# Fitting a nanobody to an acidic, helical surface

How can a binder cover nonpolar patches while satisfying the carboxylates beside them? Burying hydrocarbon is generally favorable, but stripping water from a charge is costly unless a polar partner replaces it. This site, on a phosphotyrosine protein phosphatase I domain-containing protein from Actinomycetes, poses both problems.

Target sequence: MHILFVCTGNICRSPTAERLTRAYADTHLDDPSRLTAESAGTGAVYGSAMEPTSELVLRSLGGDGRNFQARQIDPEMVAAADVILTMTRQHRTRVLNTSPRALPRTFTLREAQSLLERVPRSALSSPKDLDRRCRELVAEMGRQRATRHSARPRSDDIRDPIGADPGTYVTVGEDIAESLTAWLDVCCGLEPEQDG

Starting nanobody: QVQLQESGGGLVQPGGSLRLSCAASGFTISDYAMSWVRQAPEKGLEWVSTILKGNGYKYYKDSVKGRFTVSRDNAKNTLYLQMNSLKPEDAAQYYCARGIAGVITGKVNDFFLRGQGTQVTVSS

Structure prediction before any mutation:
Amino acid sequence: MHILFVCTGNICRSPTAERLTRAYADTHLDDPSRLTAESAGTGAVYGSAMEPTSELVLRSLGGDGRNFQARQIDPEMVAAADVILTMTRQHRTRVLNTSPRALPRTFTLREAQSLLERVPRSALSSPKDLDRRCRELVAEMGRQRATRHSARPRSDDIRDPIGADPGTYVTVGEDIAESLTAWLDVCCGLEPEQDG
Amino acid sequence: QVQLQESGGGLVQPGGSLRLSCAASGFTISDYAMSWVRQAPEKGLEWVSTILKGNGYKYYKDSVKGRFTVSRDNAKNTLYLQMNSLKPEDAAQYYCARGIAGVITGKVNDFFLRGQGTQVTVSS
Repeated sequence: MHILFVCTGNICRSPTAERLTRAYADTHLDDPSRLTAESAGTGAVYGSAMEPTSELVLRSLGGDGRNFQARQIDPEMVAAADVILTMTRQHRTRVLNTSPRALPRTFTLREAQSLLERVPRSALSSPKDLDRRCRELVAEMGRQRATRHSARPRSDDIRDPIGADPGTYVTVGEDIAESLTAWLDVCCGLEPEQDG
Repeated sequence: QVQLQESGGGLVQPGGSLRLSCAASGFTISDYAMSWVRQAPEKGLEWVSTILKGNGYKYYKDSVKGRFTVSRDNAKNTLYLQMNSLKPEDAAQYYCARGIAGVITGKVNDFFLRGQGTQVTVSS
């Protein structure tokens, strides 16, 4: 299972999601190689390290930003991914403008989280076959998105923290971590039991 | 000013129970994930539990599952940790923290908002 995360510069938001996915796989999977991730930017600062404040926030969340290098999105990255998770609706539009066949597997991260409420877990295979289970999850998300009638009461966008105060960087990183954890828990069959 | 204040710690026998409270001011706890972390003498910070914003999903360190329950009272702007069946290894300074903390890896570092802590001592 391979995830592509997309933002603009590939120095704040999408690297955070990439490296938290690696930390999740290393922690929770017997074979971490079953879950891989990369990230790219729609207007990347090619070759740059993570933005320093975003890197600190990533570390506080348990990720590791060392040796990260920003990359511009290209069609090969999109083709290699089983799912594309974007930080904003504009990023999703940019991906689909150049790769329209990716529509069934491209979502904003917040949209992906919110669609989980409508996905019957009985439609998903055992997490022992992660690739199949995750493709089934993506297909169910696509079905639930296609049948939605209401506008969302909240934005699907995760804001760009660049140039904002440190508190904004923290909020953005935590929002990414929360949405990502919820989605990975379903994908990997690791949803926690809820008491009462 | 944003503040977190823990209370409810104390001395308890093995198998006993305590309820920790964390009063928050300067922000609304229902807008954030909230966590409990702990630190034993000469050890690093250890993640204990998190309750997510919104749906209130709860996460626990494996060693406390079934013994500890995190909860919040949004009207009182207060986070709780009910600790049952306490063991000597649970003895630590307990902190509440704003954020999703160690949910992903169980590891915590010092880059997070927390209170001053409350001491839990388990006599053996």

The structures are computed, so every binding effect is a prediction rather than a measurement. Numbering is sequential along each chain, without an antibody scheme. Each candidate makes two changes in the binding loops (CDRs) of the best design so far, and only improvements carry forward.

## G56H and I104L

Problem: In CDR2, G56 grazes target Q194. In CDR3, I104 rests against target L20, A23 and Y24, with a backbone hydrogen bond to H28. True or false: G56H with I104L is predicted to outperform the starting design.

Solution: False, it is predicted to do far worse. No reliable pose emerges, so contacts cannot show which change is responsible.

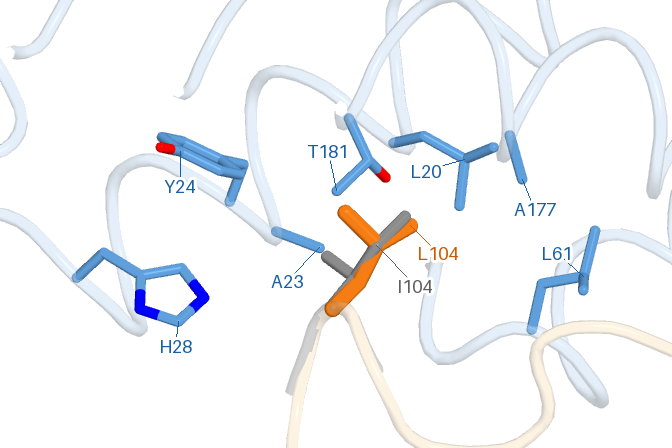
I104L near target L20, Y24 and H28, with the old side chain gray, the new one orange and target residues blue. Only one of the repeated predictions is pictured each time, with dashes for its possible hydrogen bonds; the text goes by what most predictions agree on, which may be fewer bonds.

## I104A and N109S

Problem: Binder I104 covers target L20, A23 and Y24, while N109, also in CDR3, hydrogen-bonds to the backbone of target R59. Is binding better, worse or the same with I104A and N109S?

Solution: Far worse in the prediction, with no dependable pose. Alanine may leave the nonpolar patch underfilled, though the shorter serine could also contribute.

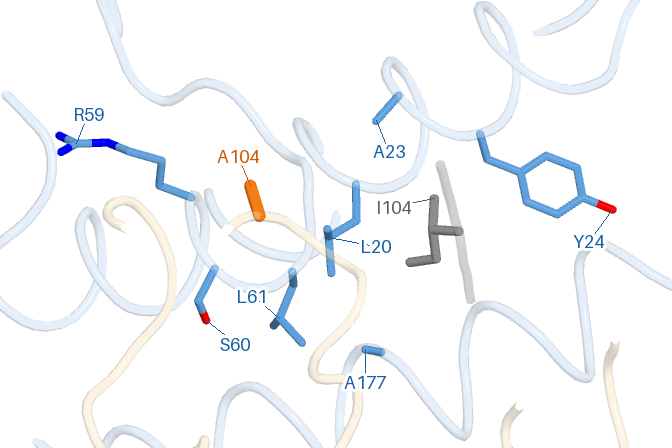
I104A laid onto the earlier design's pose, near target L20, A23 and Y24.

## Y57Q and N109Y

Problem: In CDR2, Y57 lies against target Q194, and binder N109 bonds to the backbone of target R59. How does binding shift, if at all, with Y57Q and N109Y?

Solution: Predicted binding shifts upward, and both changes are kept. Q57 touches target P192 and Q194, while Y109 only brushes R59. The added contact may offset the lost hydrogen bond, but neither change can be credited alone.

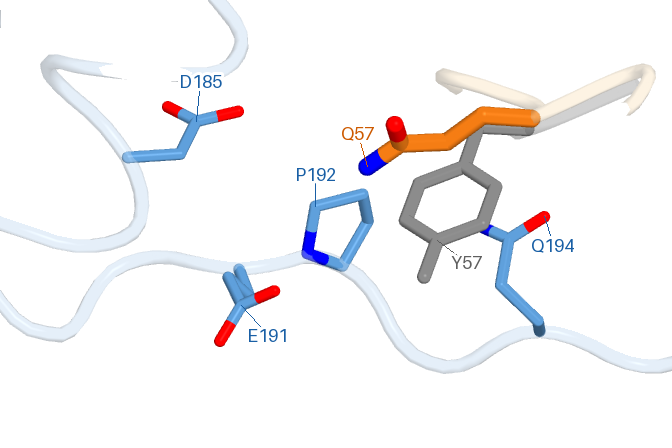
Y57Q beside target P192 and Q194.

## Y59Q and I100M

Problem: In CDR2, Y59 contacts target T181 and P192 and hydrogen-bonds to D185. In CDR3, I100 meets target E174, A177 and E178. Tighter or looser binding after Y59Q and I100M?

Solution: Much looser, the model predicts, and the binder's placement is uncertain. Replacing a ring and a branched side chain with flexible ones may sacrifice their fit along the target helix.

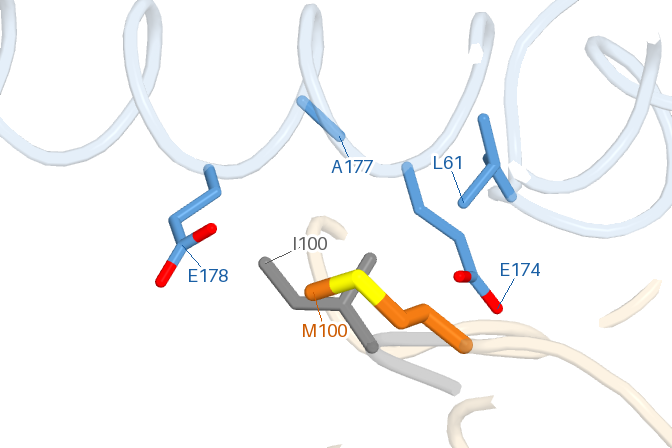
I100M near target L61, E174, A177 and E178.

## K58M and I100N

Problem: In CDR2, K58 forms a salt bridge with target D195, while binder I100 sits against target E174, A177 and E178. How would binding shift with K58M and I100N?

Solution: It is expected to weaken greatly. The binder adopts a different pose, where M58 has no lasting contact and N100 meets target S60. Losing both a charge pair and a nonpolar side chain plausibly undermines the earlier arrangement.

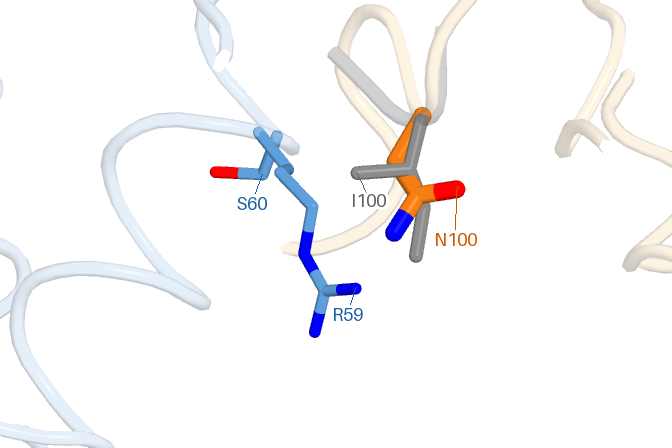
I100N near target R59 and S60, with the old binder laid onto the new pose.

## V103T and I104V

Problem: In CDR3, V103 skims target H28 and T181, and I104 covers target L20, A23 and Y24. True or false: V103T with I104V strengthens binding.

Solution: False; predicted binding gets much weaker. Without a trustworthy pose, added polarity and reduced bulk both remain possible causes.

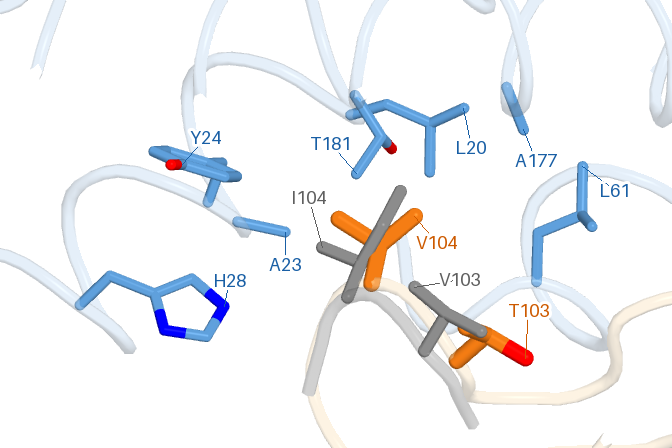
I104V and V103T near target Y24, H28 and T181.

## L52M and I100L

Problem: In CDR2, L52 leans on target E178, which binder I100 also touches, along with E174 and A177. Is the candidate with L52M and I100L better, worse or the same?

Solution: Better in predicted binding, so both changes carry forward. M52 still meets target E178, and L100 retains E174 and A177. Both remain nonpolar and may fit the helix more comfortably, although the contacts show no obvious gain.

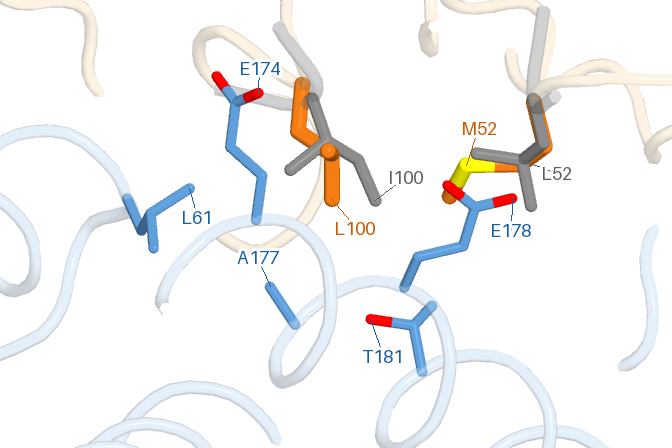
I100L and L52M near target E174, A177 and E178.

## K53R and F111Q

Problem: In CDR2, K53 forms a salt bridge with target D175 and rests on E178, to which it makes a backbone hydrogen bond. In CDR3, F111 has no persistent target contact. Which way does binding move with K53R and F111Q?

Solution: It moves downward in the prediction. R53 forms salt bridges with target D175 and E178, while Q111 finds no steady partner. The extra charge pair does not explain a loss; arginine may fit less well, or F111 may support its own loop.

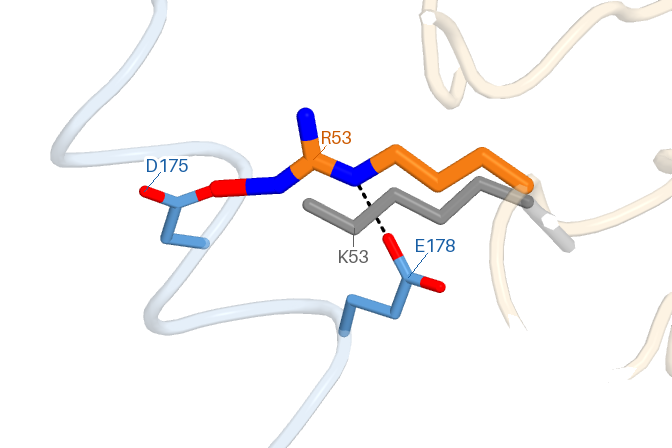
K53R beside target D175 and E178.

## I104V and F111L

Problem: Binder I104 now contacts target L20 and Y24, with its backbone bond to H28, while binder F111 lacks a regular target partner. Tighter or looser after I104V and F111L?

Solution: Looser, as modelled. V104 keeps target Y24 and H28 but loses L20, and L111 gains no stable contact. Valine may be too short to span the patch, though its effect is not isolated.

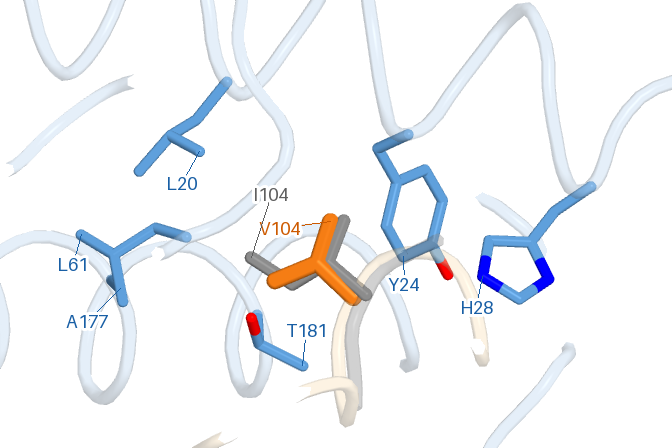
I104V near target L20, Y24 and H28.

## K53I and F111Q

Problem: Binder K53 engages target D175 and E178, whereas binder F111 makes no sustained target contact. How would binding respond to K53I and F111Q?

Solution: It is predicted to weaken sharply, with no credible pose. F111Q also accompanies the milder loss with K53R, which suggests that a positive charge at position 53 matters beside these carboxylates.

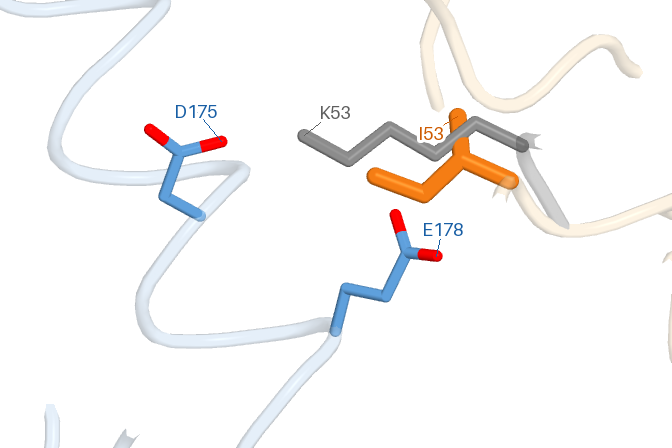
K53I laid onto the earlier design's pose, beside target D175 and E178.

## Y32H and I104V

Problem: In CDR1, Y32 just reaches target E174, and binder I104 meets target L20, Y24 and H28. True or false: Y32H with I104V improves binding.

Solution: False; computed binding is far weaker. H32 still grazes target E174, and V104 again loses L20. Binder L100 gains target L61, but binder K53 loses its backbone bond to E178. That loss may help explain the steeper fall than with I104V and F111L.

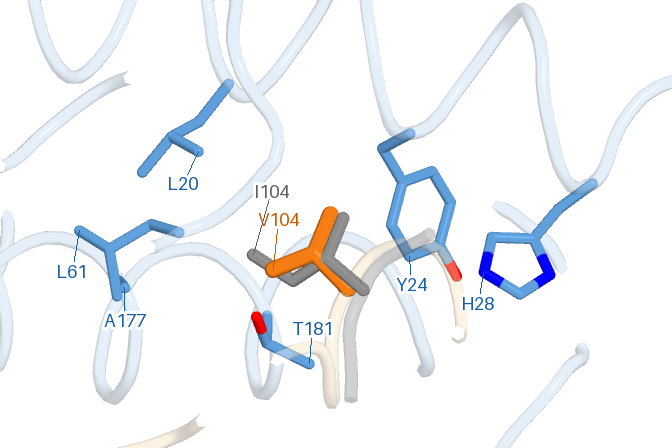
I104V among target L20, Y24, H28 and L61.

## G54R and Q57Y

Problem: In CDR2, G54 has no steady partner, and Q57 lies against target P192 and Q194. True or false: G54R with Q57Y would outperform the best design so far.

Solution: True, it is predicted to bind better, and both changes stay. The restored Y57 keeps both contacts. Binder R54 and N55 gain backbone hydrogen bonds to target E178, although binder K53 no longer packs there. These bonds may outweigh repulsion between R54 and the nearby target R110.

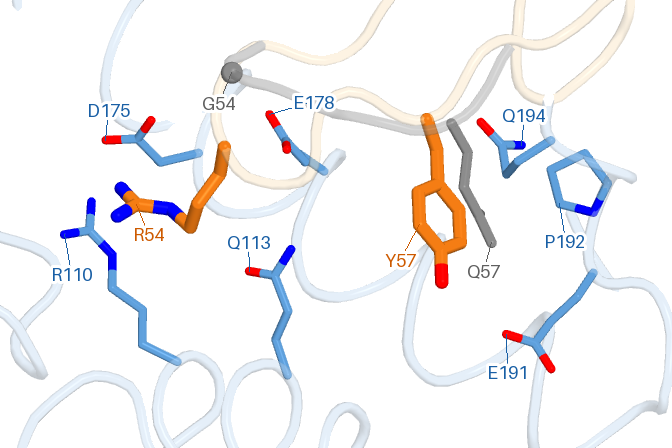
Q57Y and G54R near target R110, E178, P192 and Q194.

## T105H and Y109P

Problem: In CDR3, T105 touches target G62, and Y109 now rests on target R59. Is binding better, worse or the same with T105H and Y109P?

Solution: Worse, by prediction. H105 stays on target G62, while P109 meets S60 in place of R59. Proline may constrain the loop unfavorably, but histidine could share the blame.

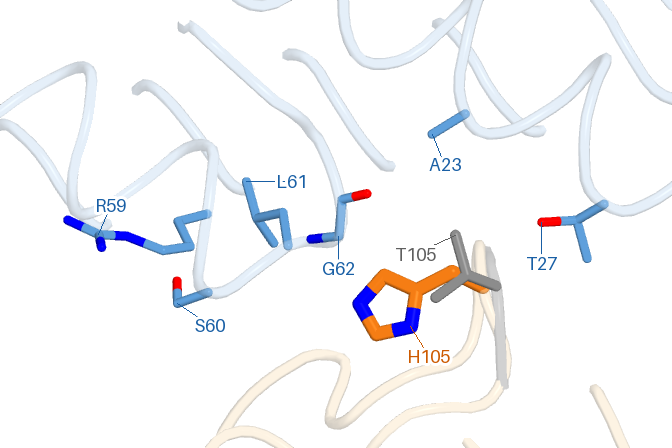
T105H near target R59, S60 and G62.

## A101P and T105H

Problem: In CDR3, A101 brushes target S60 and L61, and T105 contacts target G62. How does binding shift, if at all, with A101P and T105H?

Solution: Modelled binding shifts far downward. P101 only skims target S60. H105 adds target A23 and a hydrogen bond to the G62 backbone, and binder L100 and I104 also gain contacts, yet binder N55 loses its bond to target E178. Loop strain or that lost bond may outweigh the gains.

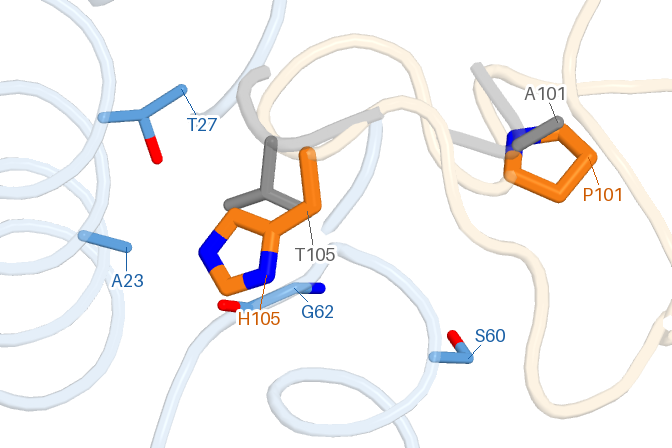
T105H and A101P near target A23, S60 and G62.

## M52H and Y59S

Problem: Binder M52 lies across target E178 and T181, while binder Y59 meets target T181, P192 and D185. Tighter or looser after M52H and Y59S?

Solution: Much looser in the model. H52 keeps only target E178, and S59 scarcely reaches P192. Binder N55 also loses its bond to E178. Serine has a hydroxyl but probably lacks the reach to bond with target D185 as tyrosine does.

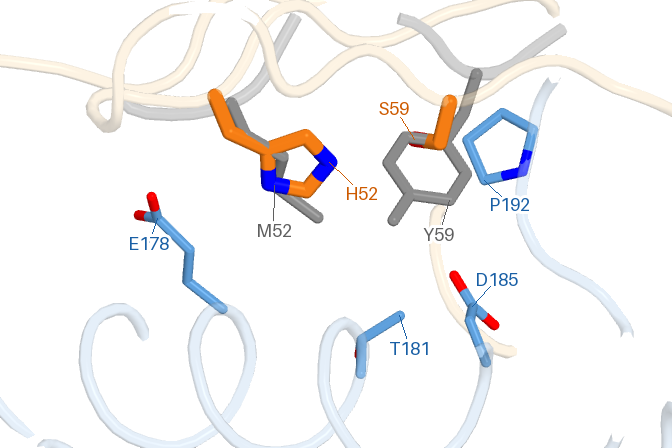
Y59S and M52H near target E178, T181, D185 and P192.

## M52H and Y57F

Problem: Binder M52 contacts target E178 and T181, and binder Y57 covers target P192 and Q194. How would binding shift with M52H and Y57F?

Solution: It is expected to weaken greatly. H52 keeps both partners and binder L100 gains target L61, but F57 loses P192. Both M52H candidates lose the bond from binder N55 to target E178, hinting that histidine disturbs CDR2.

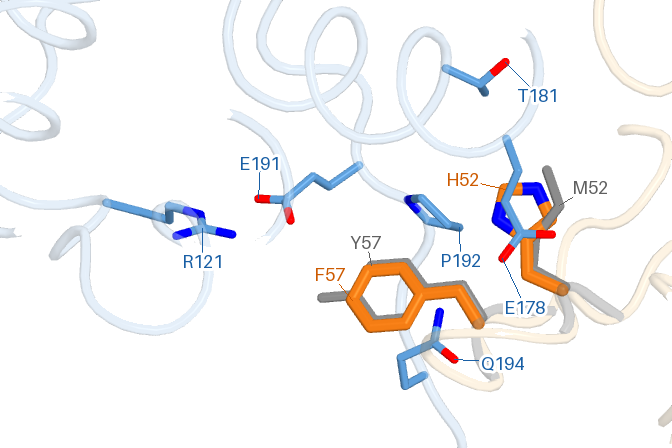
Y57F and M52H near target E178, T181, P192 and Q194.

## R54Y and I104T

Problem: Binder R54 sits near target R110 with a backbone bond to E178, and binder I104 meets target L20, Y24 and H28. True or false: R54Y with I104T strengthens binding.

Solution: False; predicted binding falls steeply. Y54 keeps the backbone bond and rests on target R110 and E178, while T104 trades L20 for A23. Binder N55 loses its bond to E178. That loss, or a hydroxyl on the nonpolar patch, may outweigh any relief from charge repulsion.

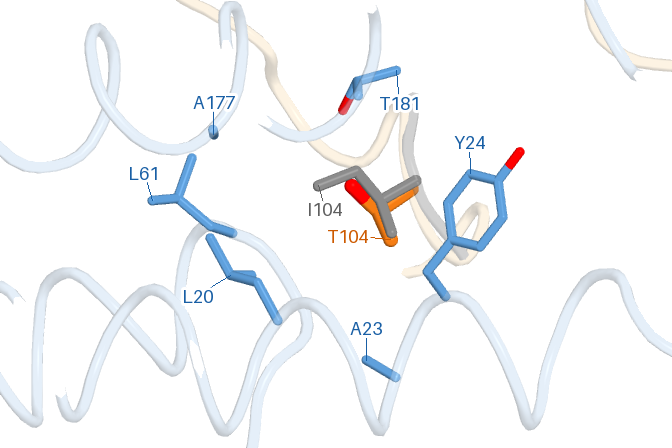
I104T near target L20, A23 and Y24.

## M52L and L100F

Problem: Binder M52 touches target E178 and T181, and binder L100 touches target E174 and A177. True or false: M52L with L100F would outperform the best design so far.

Solution: False, it is predicted to underperform. L52 loses target T181, F100 exchanges E174 for L61 and E178, and binder I104 gains target A23. Leucine's shorter reach or the ring's bulk may spoil the fit.

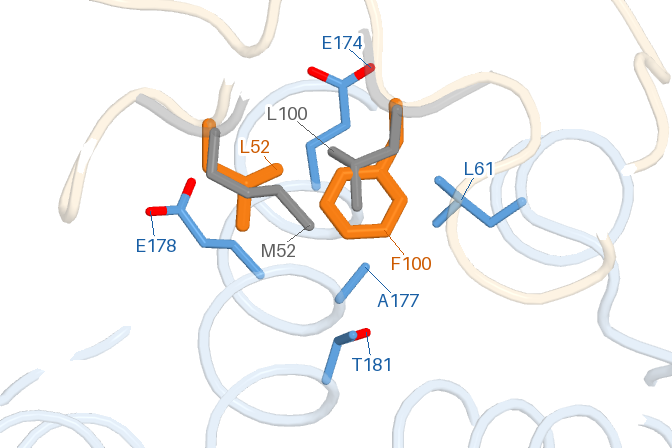
L100F and M52L near target L61, A177, E178 and T181.

## What the predictions favor

The best design overall comes from the G54R and Q57Y candidate. It differs from the start by L52M, G54R, I100L and N109Y and is predicted to bind far better, with a confidently modelled interface.

Final sequence: QVQLQESGGGLVQPGGSLRLSCAASGFTISDYAMSWVRQAPEKGLEWVSTIMKRNGYKYYKDSVKGRFTVSRDNAKNTLYLQMNSLKPEDAAQYYCARGLAGVITGKVYDFFLRGQGTQVTVSS

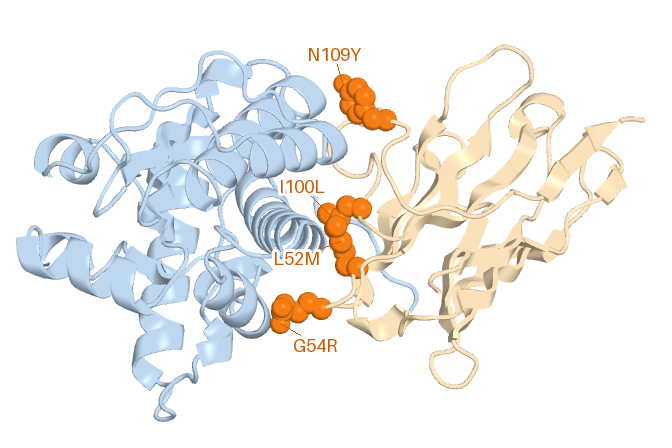
The final complex, with the target pale blue, the binder pale orange and side chains that differ from the start as orange spheres.

In CDR2, the predictions favor lysine at 53 for target D175, backbone hydrogen bonds from positions 53 to 55 to target E178, and flexible methionine at 52 across E178 and T181. Tyrosine at 59 supplies both packing and a bond to target D185. Position 57 appears more tolerant, since glutamine and tyrosine each occur in improved candidates.

In CDR3, they favor medium-sized aliphatic side chains: leucine at 100 against target E174 and A177, and isoleucine at 104 against target L20 and Y24. Binder T105 and Y109 extend the interface to target G62 and R59.

Because changes come in pairs, individual lessons remain inferences. Still, the predictions discourage replacing binder I104 or Y59, removing the charge at 53, placing histidine at 52 or 105, and placing proline at 101 or 109. Extra contacts alone do not ensure stronger predicted binding.